User: The target is Structural protein P5 from Rikenellaceae, possibly a single domain of it: MSRGLDNNNPGNIRRSKVNYKGELHPSNDAAFKQFTSIEWGYRAMFILLDVYQRKYGLNTLRGMISRYAPPVENATDAYVHAVSDMTGIYPDEIIDTRDESTMVPMVAAMSRVENGVAASLADVRRGWALTGFDV

The starting binder is this nanobody, numbered sequentially along its chain: QVQLVESGGGLVQAGGSLRLSCVVSGSVTDVFAMGWYRQAPGKQRELVAAIFSGGFTYYVDSVKGRFTISKDNAKKTVYLQMNSLKPEDTADYFCNLALSHGEPPEVWGQGTQVTVSS

This is the structural model for those sequences.
């Protein structure tokens, strides 16, 4: 399995002072967070992207991925276009991080780029449910 | 401390093939992605193909089906197999290595020239 999947951290979210529900302390990985199960890792991705929108005003696929995997302009560009191609979301289209029909495919695509294998949509949807955004 | 050396460029007839290599020297940790980029005279450098640390590959539309990016971790080498070459593929080709999510600096090679004659 990839490093991200081994950590139950499909988004490869780095260690930081920000703590997410389901996070293990300490992480066994020197650089990356570790979660108790993969759905908590997916939940963390949804929460992180929502913070980008609410705190930093980022409201496009390009804006979010550019902050998520910031520049190297060229590797970030490849990531943006890969996710855009997989989801049908244009890079500069306005999106809403509270919209499940937008964000589940986006996080699934990001997971594929990060880990090299297709995400389990069931796991991604369980992560979405854990956010509480739809109630 | 980390260096990238490209090789395999040259002159080839349209319809031909070339294999570019990019050898990574030095200590490298937390690689996020490696990629091939190209720059034709008077144009901006553009992405050709990328391979991410998890093995996911991405290609721009103009090279899909003709080019293949791959890596050999034991040899610390990234390859670009270029088939069915066209004159518009003529450019300097550069290898790039991106460390971690957004950790600067990225590393570039010095490039290798590919010329496709009609």
């Amino acid at each position: 399995m990839s490093r991200g999947l081994d950590n139950n951290n499909p988004g490869n979210i780095r260690r930081s002072k920000v703590n997410y529900k389901g996070e293990l302390h300490p992480s066994n990985d020197a650089a990356f967070k570790q979660f108790t199960s993969i759905e908590w890792g997916y939940r963390a991705m949804f929460i992180l992207l929502d913070v980008y929108q609410r705190k930093y005003g980022l409201n496009t696929l390009r804006g979010m991925i550019s902050r998520y995997a910031p520049p190297v302009e060229n590797a970030t560009d490849a990531y943006v276009h890969a996710v855009s191609d997989m989801t049908g979301i244009y890079p500069d289209e306005i999106i809403d991080t509270r919209d499940e029909s937008t964000m589940v495919p986006m996080v699934a695509a990001m997971s594929r780029v990060e880990n090299g294998v297709a995400a389990s949509l069931a796991d991604v949807r369980r992560g979405w449910a854990l956010t509480g955004f739809d109630v | 401390q980390v260096q990238l050396v490209e090789s395999g460029g040259g002159l080839v007839q349209a319809g031909g093939s070339l294999r570019l290599s990019c050898v990574v020297s030095g200590s490298v940790t937390d690689v996020f992605a490696m990629g091939w980029y190209r720059q034709a005279p008077g144009k901006q450098r553009e992405l050709v193909a990328a391979i991410f640390s998890g093995g996911f590959t991405y290609y721009v539309d103009s090279v899909k089906g003709r080019f293949t990016i791959s890596k050999d971790n034991a040899k610390k080498t990234v390859y670009l197999q270029m088939n069915s070459l066209k004159p518009e593929d003529t450019a300097d080709y550069f290898c790039n290595l991106a460390l971690s999510h957004g950790e600067p600096p990225e590393v570039w090679g010095q490039g290798t020239q590919v010329t496709v004659s009609s």

Where do they meet?

Model: Mainly along the target's P70-M86 stretch and around V113. The binder's F32 lies against target A69, A75 and Y79, while F52, F56 and Y58 of its CDR2 cover a largely nonpolar helical surface. Its CDR3 reaches target R14, P70 and V72, and framework Y37 and W108 meet target N74. All structures and binding effects here are computed rather than measured, and may be mistaken.

User: Is the binder predicted to bind better or worse after P104->Y?

Model: Neither; the prediction is similar. P104, in CDR3, has no lasting target contact, and tyrosine only grazes target V72, so the ring seems to find little to do. The starting design remains the current lead.

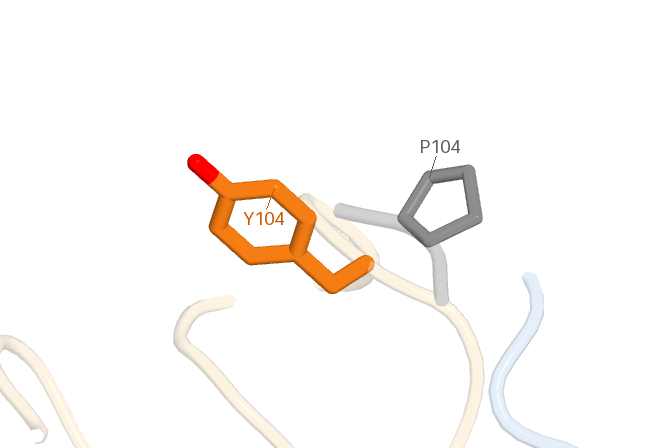
Binder P104->Y, with no target residue near enough to draw; close-ups show old side chains in gray, new ones in orange and target residues in blue. Dashes in these pictures mark polar contacts in a single prediction; a bond that most other predictions lack is treated as absent in the text.

User: If Y58->L were the only difference from the current lead, would binding remain the same?

Model: No, it is predicted to fall sharply. Y58 rests against target A78, H81 and A82, whereas the leucine candidate cannot be placed reliably. A shorter, branched side chain probably fails to cover this stretch of helix. Y58 stays.

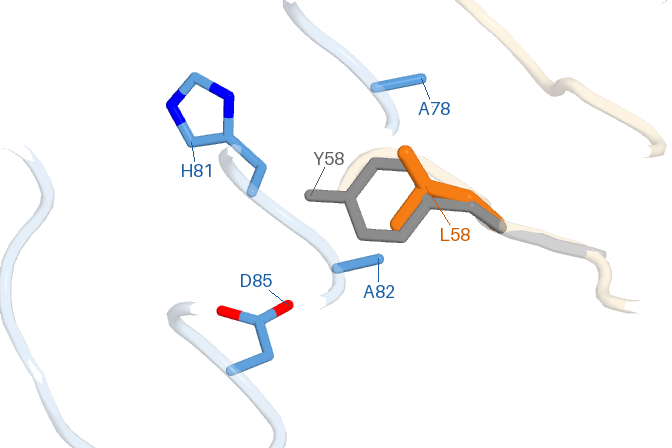
Binder Y58->L, overlaid on the earlier pose, with target A78, H81, A82 and D85.

User: If E106->F were adopted, would it be worth keeping for binding purposes?

Model: Not especially; predicted binding hardly changes. Both side chains at this CDR3 position touch target V72, and the backbone hydrogen bond from binder G102 to target P70 disappears. Extra hydrophobic bulk brings no evident gain, so E106 stays.

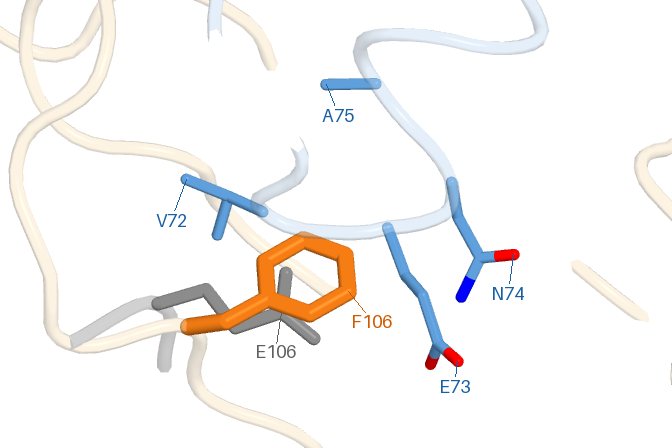
Binder E106->F beside target V72, E73, N74 and A75.

User: Is the F56->L candidate predicted to bind less well than the current lead?

Model: Yes, weaker binding is predicted. F56 spans target A82, M86, R112 and V113, and with leucine the docking becomes uncertain. The broad ring probably bridges these two helical segments better than a smaller side chain can. F56 stays.

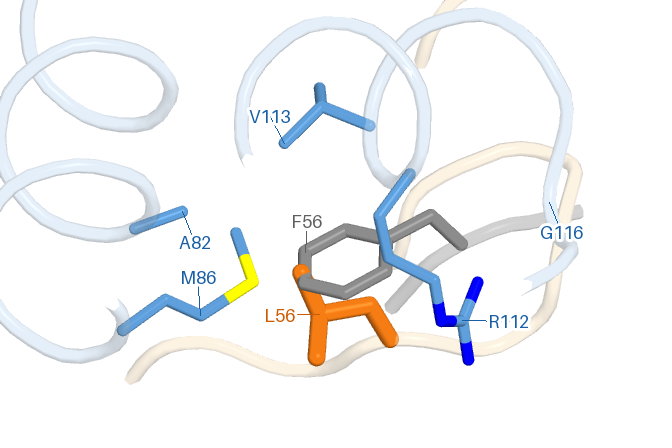
Binder F56->L among target A82, M86, R112, V113 and G116.

User: Comment on whether L99->T favors or disfavors binding.

Model: It strongly favors predicted binding. L99, in CDR3, makes no persistent target contact, and threonine merely brushes target P70 and V72. The larger changes lie elsewhere: binder F32 gains contact with those same two residues, and binder E106 hydrogen-bonds to the backbone of target N74. Binder H101 and G102 lose their hydrogen bonds to the backbone at target N12 and P70.

The effect looks indirect, with a smaller, more polar residue perhaps letting CDR3 settle differently. This candidate becomes the current lead.

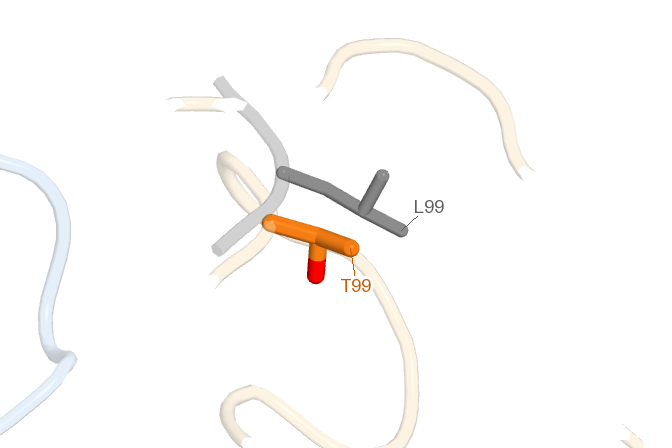
Binder L99->T, with no target residue near enough to draw.

User: Is predicted binding better or worse after G54->S?

Model: Better, by prediction. G54, in CDR2, only skims target E114, N115 and G116. Serine hydrogen-bonds to the backbone of target V113 and nestles against N115, so its small hydroxyl plausibly anchors the loop. Binder Y58 also reaches target D85, and binder E106 adds hydrogen bonds to the backbone of target E73 and A75. The current lead now carries T99 and S54.

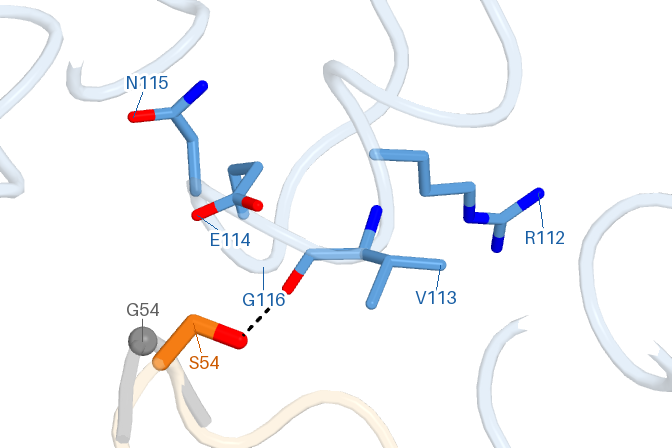
Binder G54->S beside target R112, V113, E114, N115 and G116.

User: With F56->L as the only difference from this new lead, would binding stay the same?

Model: No, a steep decrease is predicted. The ring's contacts with target A82, M86, R112 and V113 again give way to an uncertain placement. The nearby S54 apparently cannot compensate for losing the ring, and F56 is retained.

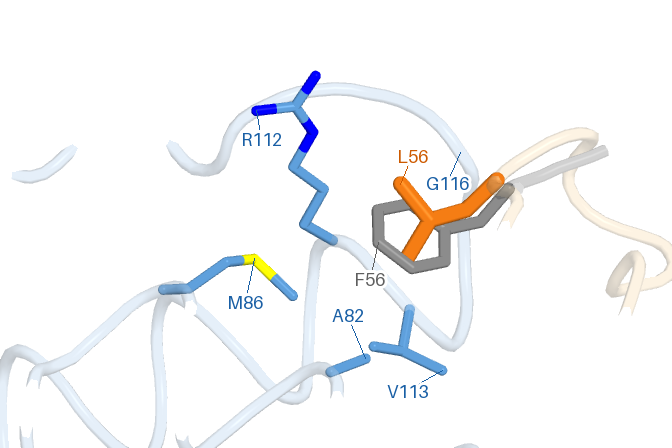
Binder F56->L with target A82, M86, R112, V113 and G116.

User: Would S54->N be worth keeping for binding purposes?

Model: No, predicted binding declines greatly. Serine engages target N115 and the V113 backbone, but asparagine yields no dependable binding arrangement. Although an amide can also donate hydrogen bonds, it may be too large or wrongly angled for a spot that accommodates glycine and serine. S54 stays.

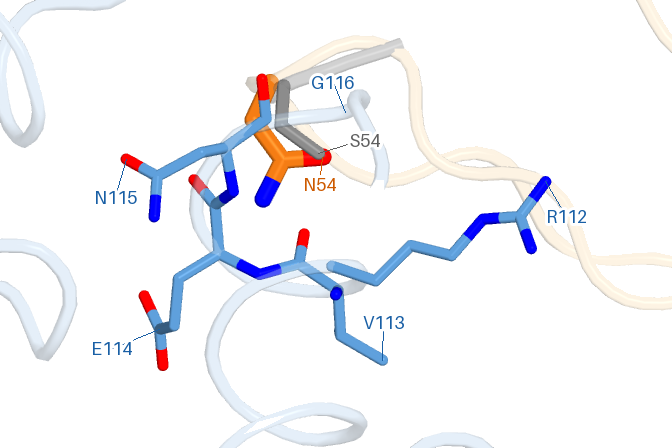
Binder S54->N, overlaid on the earlier pose, with target R112, V113, E114, N115 and G116.

User: Is the N96->A candidate expected to bind less well?

Model: Yes, weaker binding is expected. N96, at the base of CDR3, only just reaches target N74, and alanine actually makes firmer contact there. However, binder W108 loses its contact with target N74, while binder E106 loses its hydrogen bond to the target's A75 backbone and sits near the like-charged target E73. Asparagine may help position its neighbors, and it is kept.

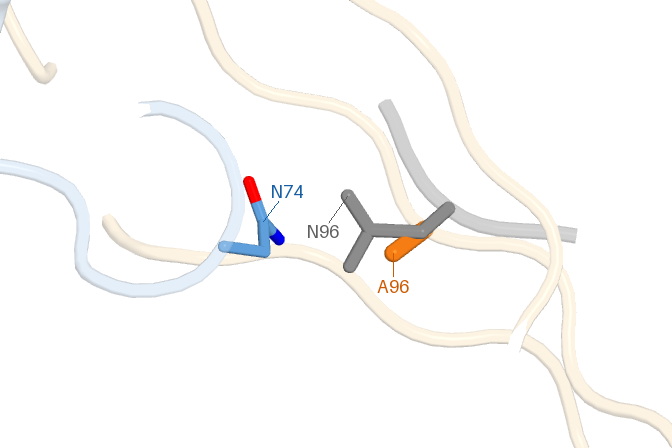
Binder N96->A beside target N74.

User: Does F32->T favor or disfavor binding?

Model: It heavily disfavors predicted binding. In the current lead, this CDR1 ring lies against target P70, A75 and Y79, while threonine holds no lasting contact and is presumably too short to fill that nonpolar space. Binder E106 also loses hydrogen bonds to the backbone of target E73 and N74. New contacts from binder N96 and P104 do not make up for this, so F32 stays.

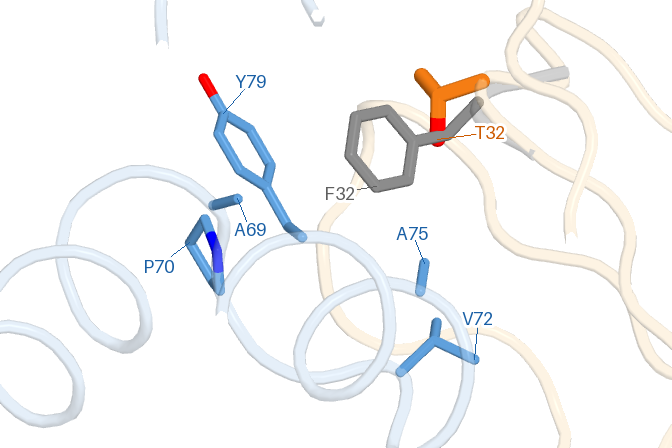
Binder F32->T with target A69, P70, V72, A75 and Y79.

User: Would the binder do better or worse with F52->R?

Model: Much worse, the predictions suggest. F52 sits against target A78, Y79 and V113, and the arginine candidate has no trustworthy placement. A flexible, charged side chain is probably a poor substitute for a ring on this hydrophobic patch. The current lead is unchanged.

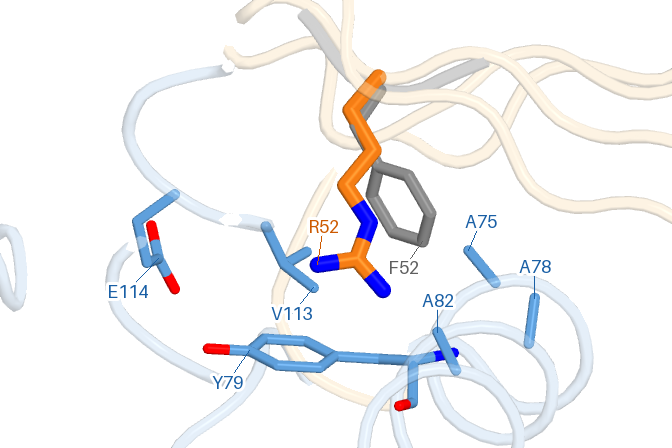
Binder F52->R, overlaid on the earlier pose, with target A75, A78, Y79, A82, V113 and E114.

User: If S100->F were the only change, would binding hold steady?

Model: No, it is computed to drop substantially. S100, in CDR3, lightly touches target R14 and P70, and phenylalanine adds only a glancing contact with target E114. Meanwhile binder Y58 loses target D85, and binder E106 loses its hydrogen bond to the target's E73 backbone. The bulky ring may shift the binder without gaining useful packing. S100 stays.

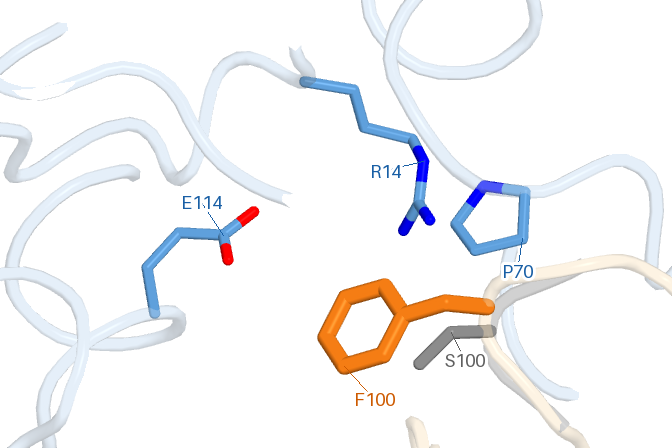
Binder S100->F near target R14, P70 and E114.

User: Is F52->L worth adopting?

Model: No, predicted binding declines markedly. Phenylalanine's contacts with target A78, Y79 and V113 give way to a complex that cannot be modelled with confidence. Leucine is nonpolar, so arginine's charge is unlikely to be the whole problem at this position. F52 stays.

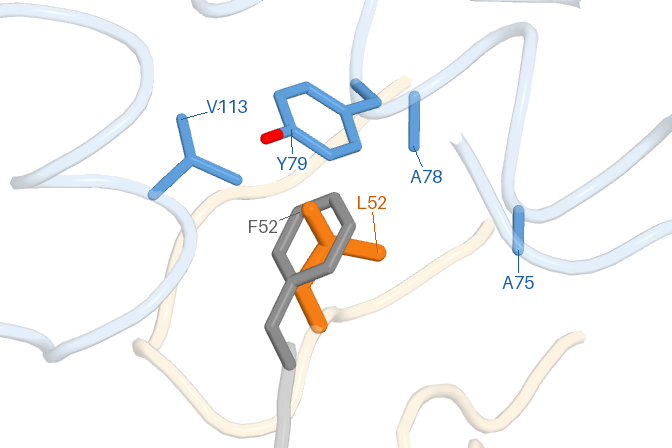
Binder F52->L with target A75, A78, Y79 and V113.

User: Is weaker binding expected from F52->M?

Model: Yes, far weaker binding is predicted. Methionine still reaches target A78, Y79 and V113, but binder Y58 loses target D85, and binder E106 loses hydrogen bonds to the backbone of target E73 and A75. Together, the replacements at 52 suggest that a flat, rigid ring seats the binder in a way that merely touching the same residues does not. F52 is kept.

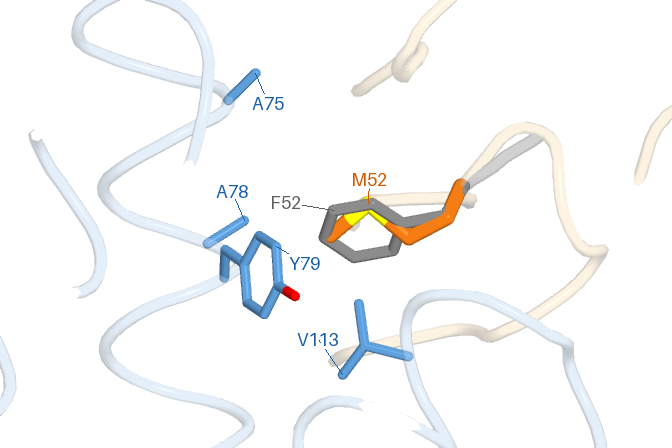
Binder F52->M with target A75, A78, Y79 and V113.

User: Comment on whether A98->G helps or hinders binding.

Model: It is predicted to hinder binding considerably. The methyl group of A98, in CDR3, presses against target V72, which glycine scarcely reaches. Binder E106 also loses hydrogen bonds to the backbone of target N74 and A75, and lies near the negative target E73. Glycine probably both leaves a gap and loosens the loop. A98 stays.

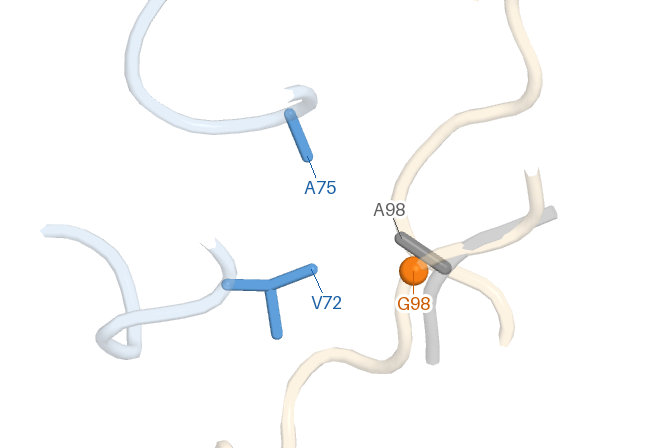
Binder A98->G beside target V72 and A75.

User: Would predicted binding be better or worse after P105->R?

Model: Better, according to the prediction. P105 has no stable target contact, and arginine only brushes target V72, forming no salt bridge with the target. Elsewhere in CDR3, S100 settles against target P70, and H101 leans on and hydrogen-bonds to target R14. Removing proline's backbone constraint may allow this adjustment, though a role for the charge cannot be excluded. R105 joins T99 and S54 in the current lead.

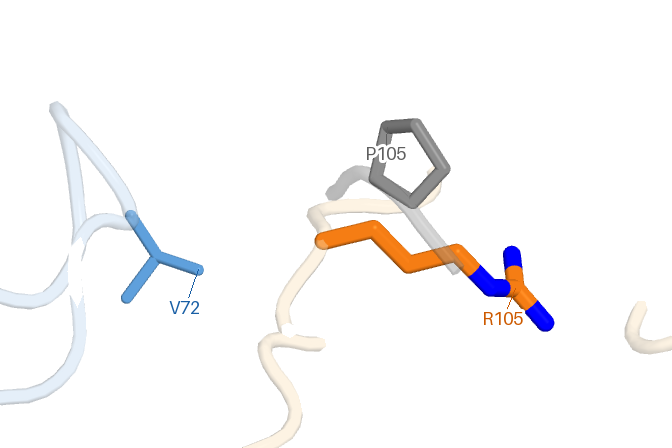
Binder P105->R near target V72.

User: If Y58->W were the only difference from the current lead, would binding remain the same?

Model: No, a large decrease is predicted. Tyrosine contacts target H81, A82 and D85; tryptophan keeps the first two and hydrogen-bonds to D85. Yet binder F32 loses target V72, binder P104 loses target P71, and binder E106 loses its hydrogen bond to the target's N74 backbone. The larger ring may displace the binder, and since leucine also fares badly, the position seems to suit tyrosine's size and shape. Y58 stays.

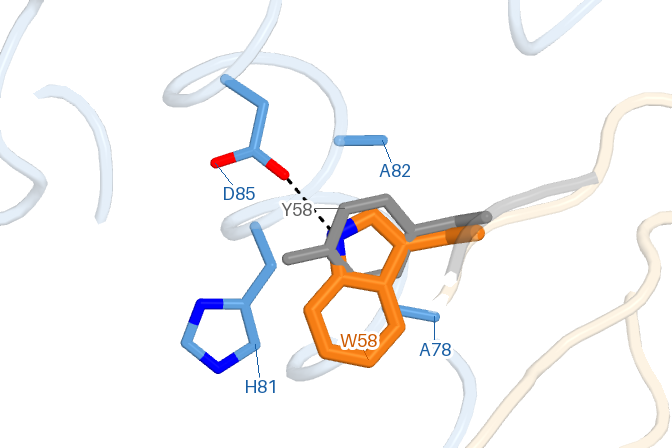
Binder Y58->W with target A78, H81, A82 and D85.

User: Which design is best overall, and what does this target want?

Model: The best carries G54->S/L99->T/P105->R, has a confidently modelled interface, and is predicted to bind far better than the start: QVQLVESGGGLVQAGGSLRLSCVVSGSVTDVFAMGWYRQAPGKQRELVAAIFSSGFTYYVDSVKGRFTISKDNAKKTVYLQMNSLKPEDTADYFCNLATSHGEPREVWGQGTQVTVSS

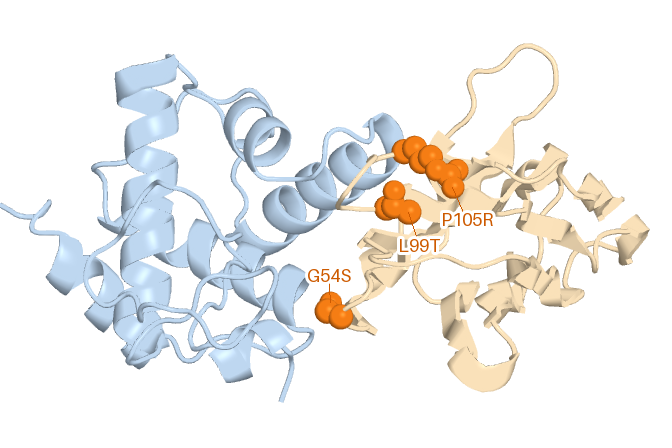
The whole final complex, with the target pale blue, the binder pale orange and side chains that differ from the start as orange spheres.

The predictions favor an aromatic core on the binder: F32 against target P70, V72, A75 and Y79; F52 against target A78, Y79 and V113; F56 between target M86 and V113; and Y58 along target H81, A82 and D85.

Around that core, they favor a small hydroxyl at binder 54 for the target's V113 backbone, a methyl at 98 for target V72, and a small residue at 100. Binder N96, T99 and R105 appear to help indirectly, by shaping CDR3. Binder E106 hydrogen-bonds to the target's E73-A75 backbone, although phenylalanine is tolerated there in the starting design. Binder Y37 and W108 at target N74, and K64 in a salt bridge with target D85, also take part but are untested.

The predictions argue against replacing the core rings with nonaromatic side chains, enlarging binder S54, Y58 or S100, and trimming N96 or A98. A new local contact is of little use when the rest of the interface loosens around it.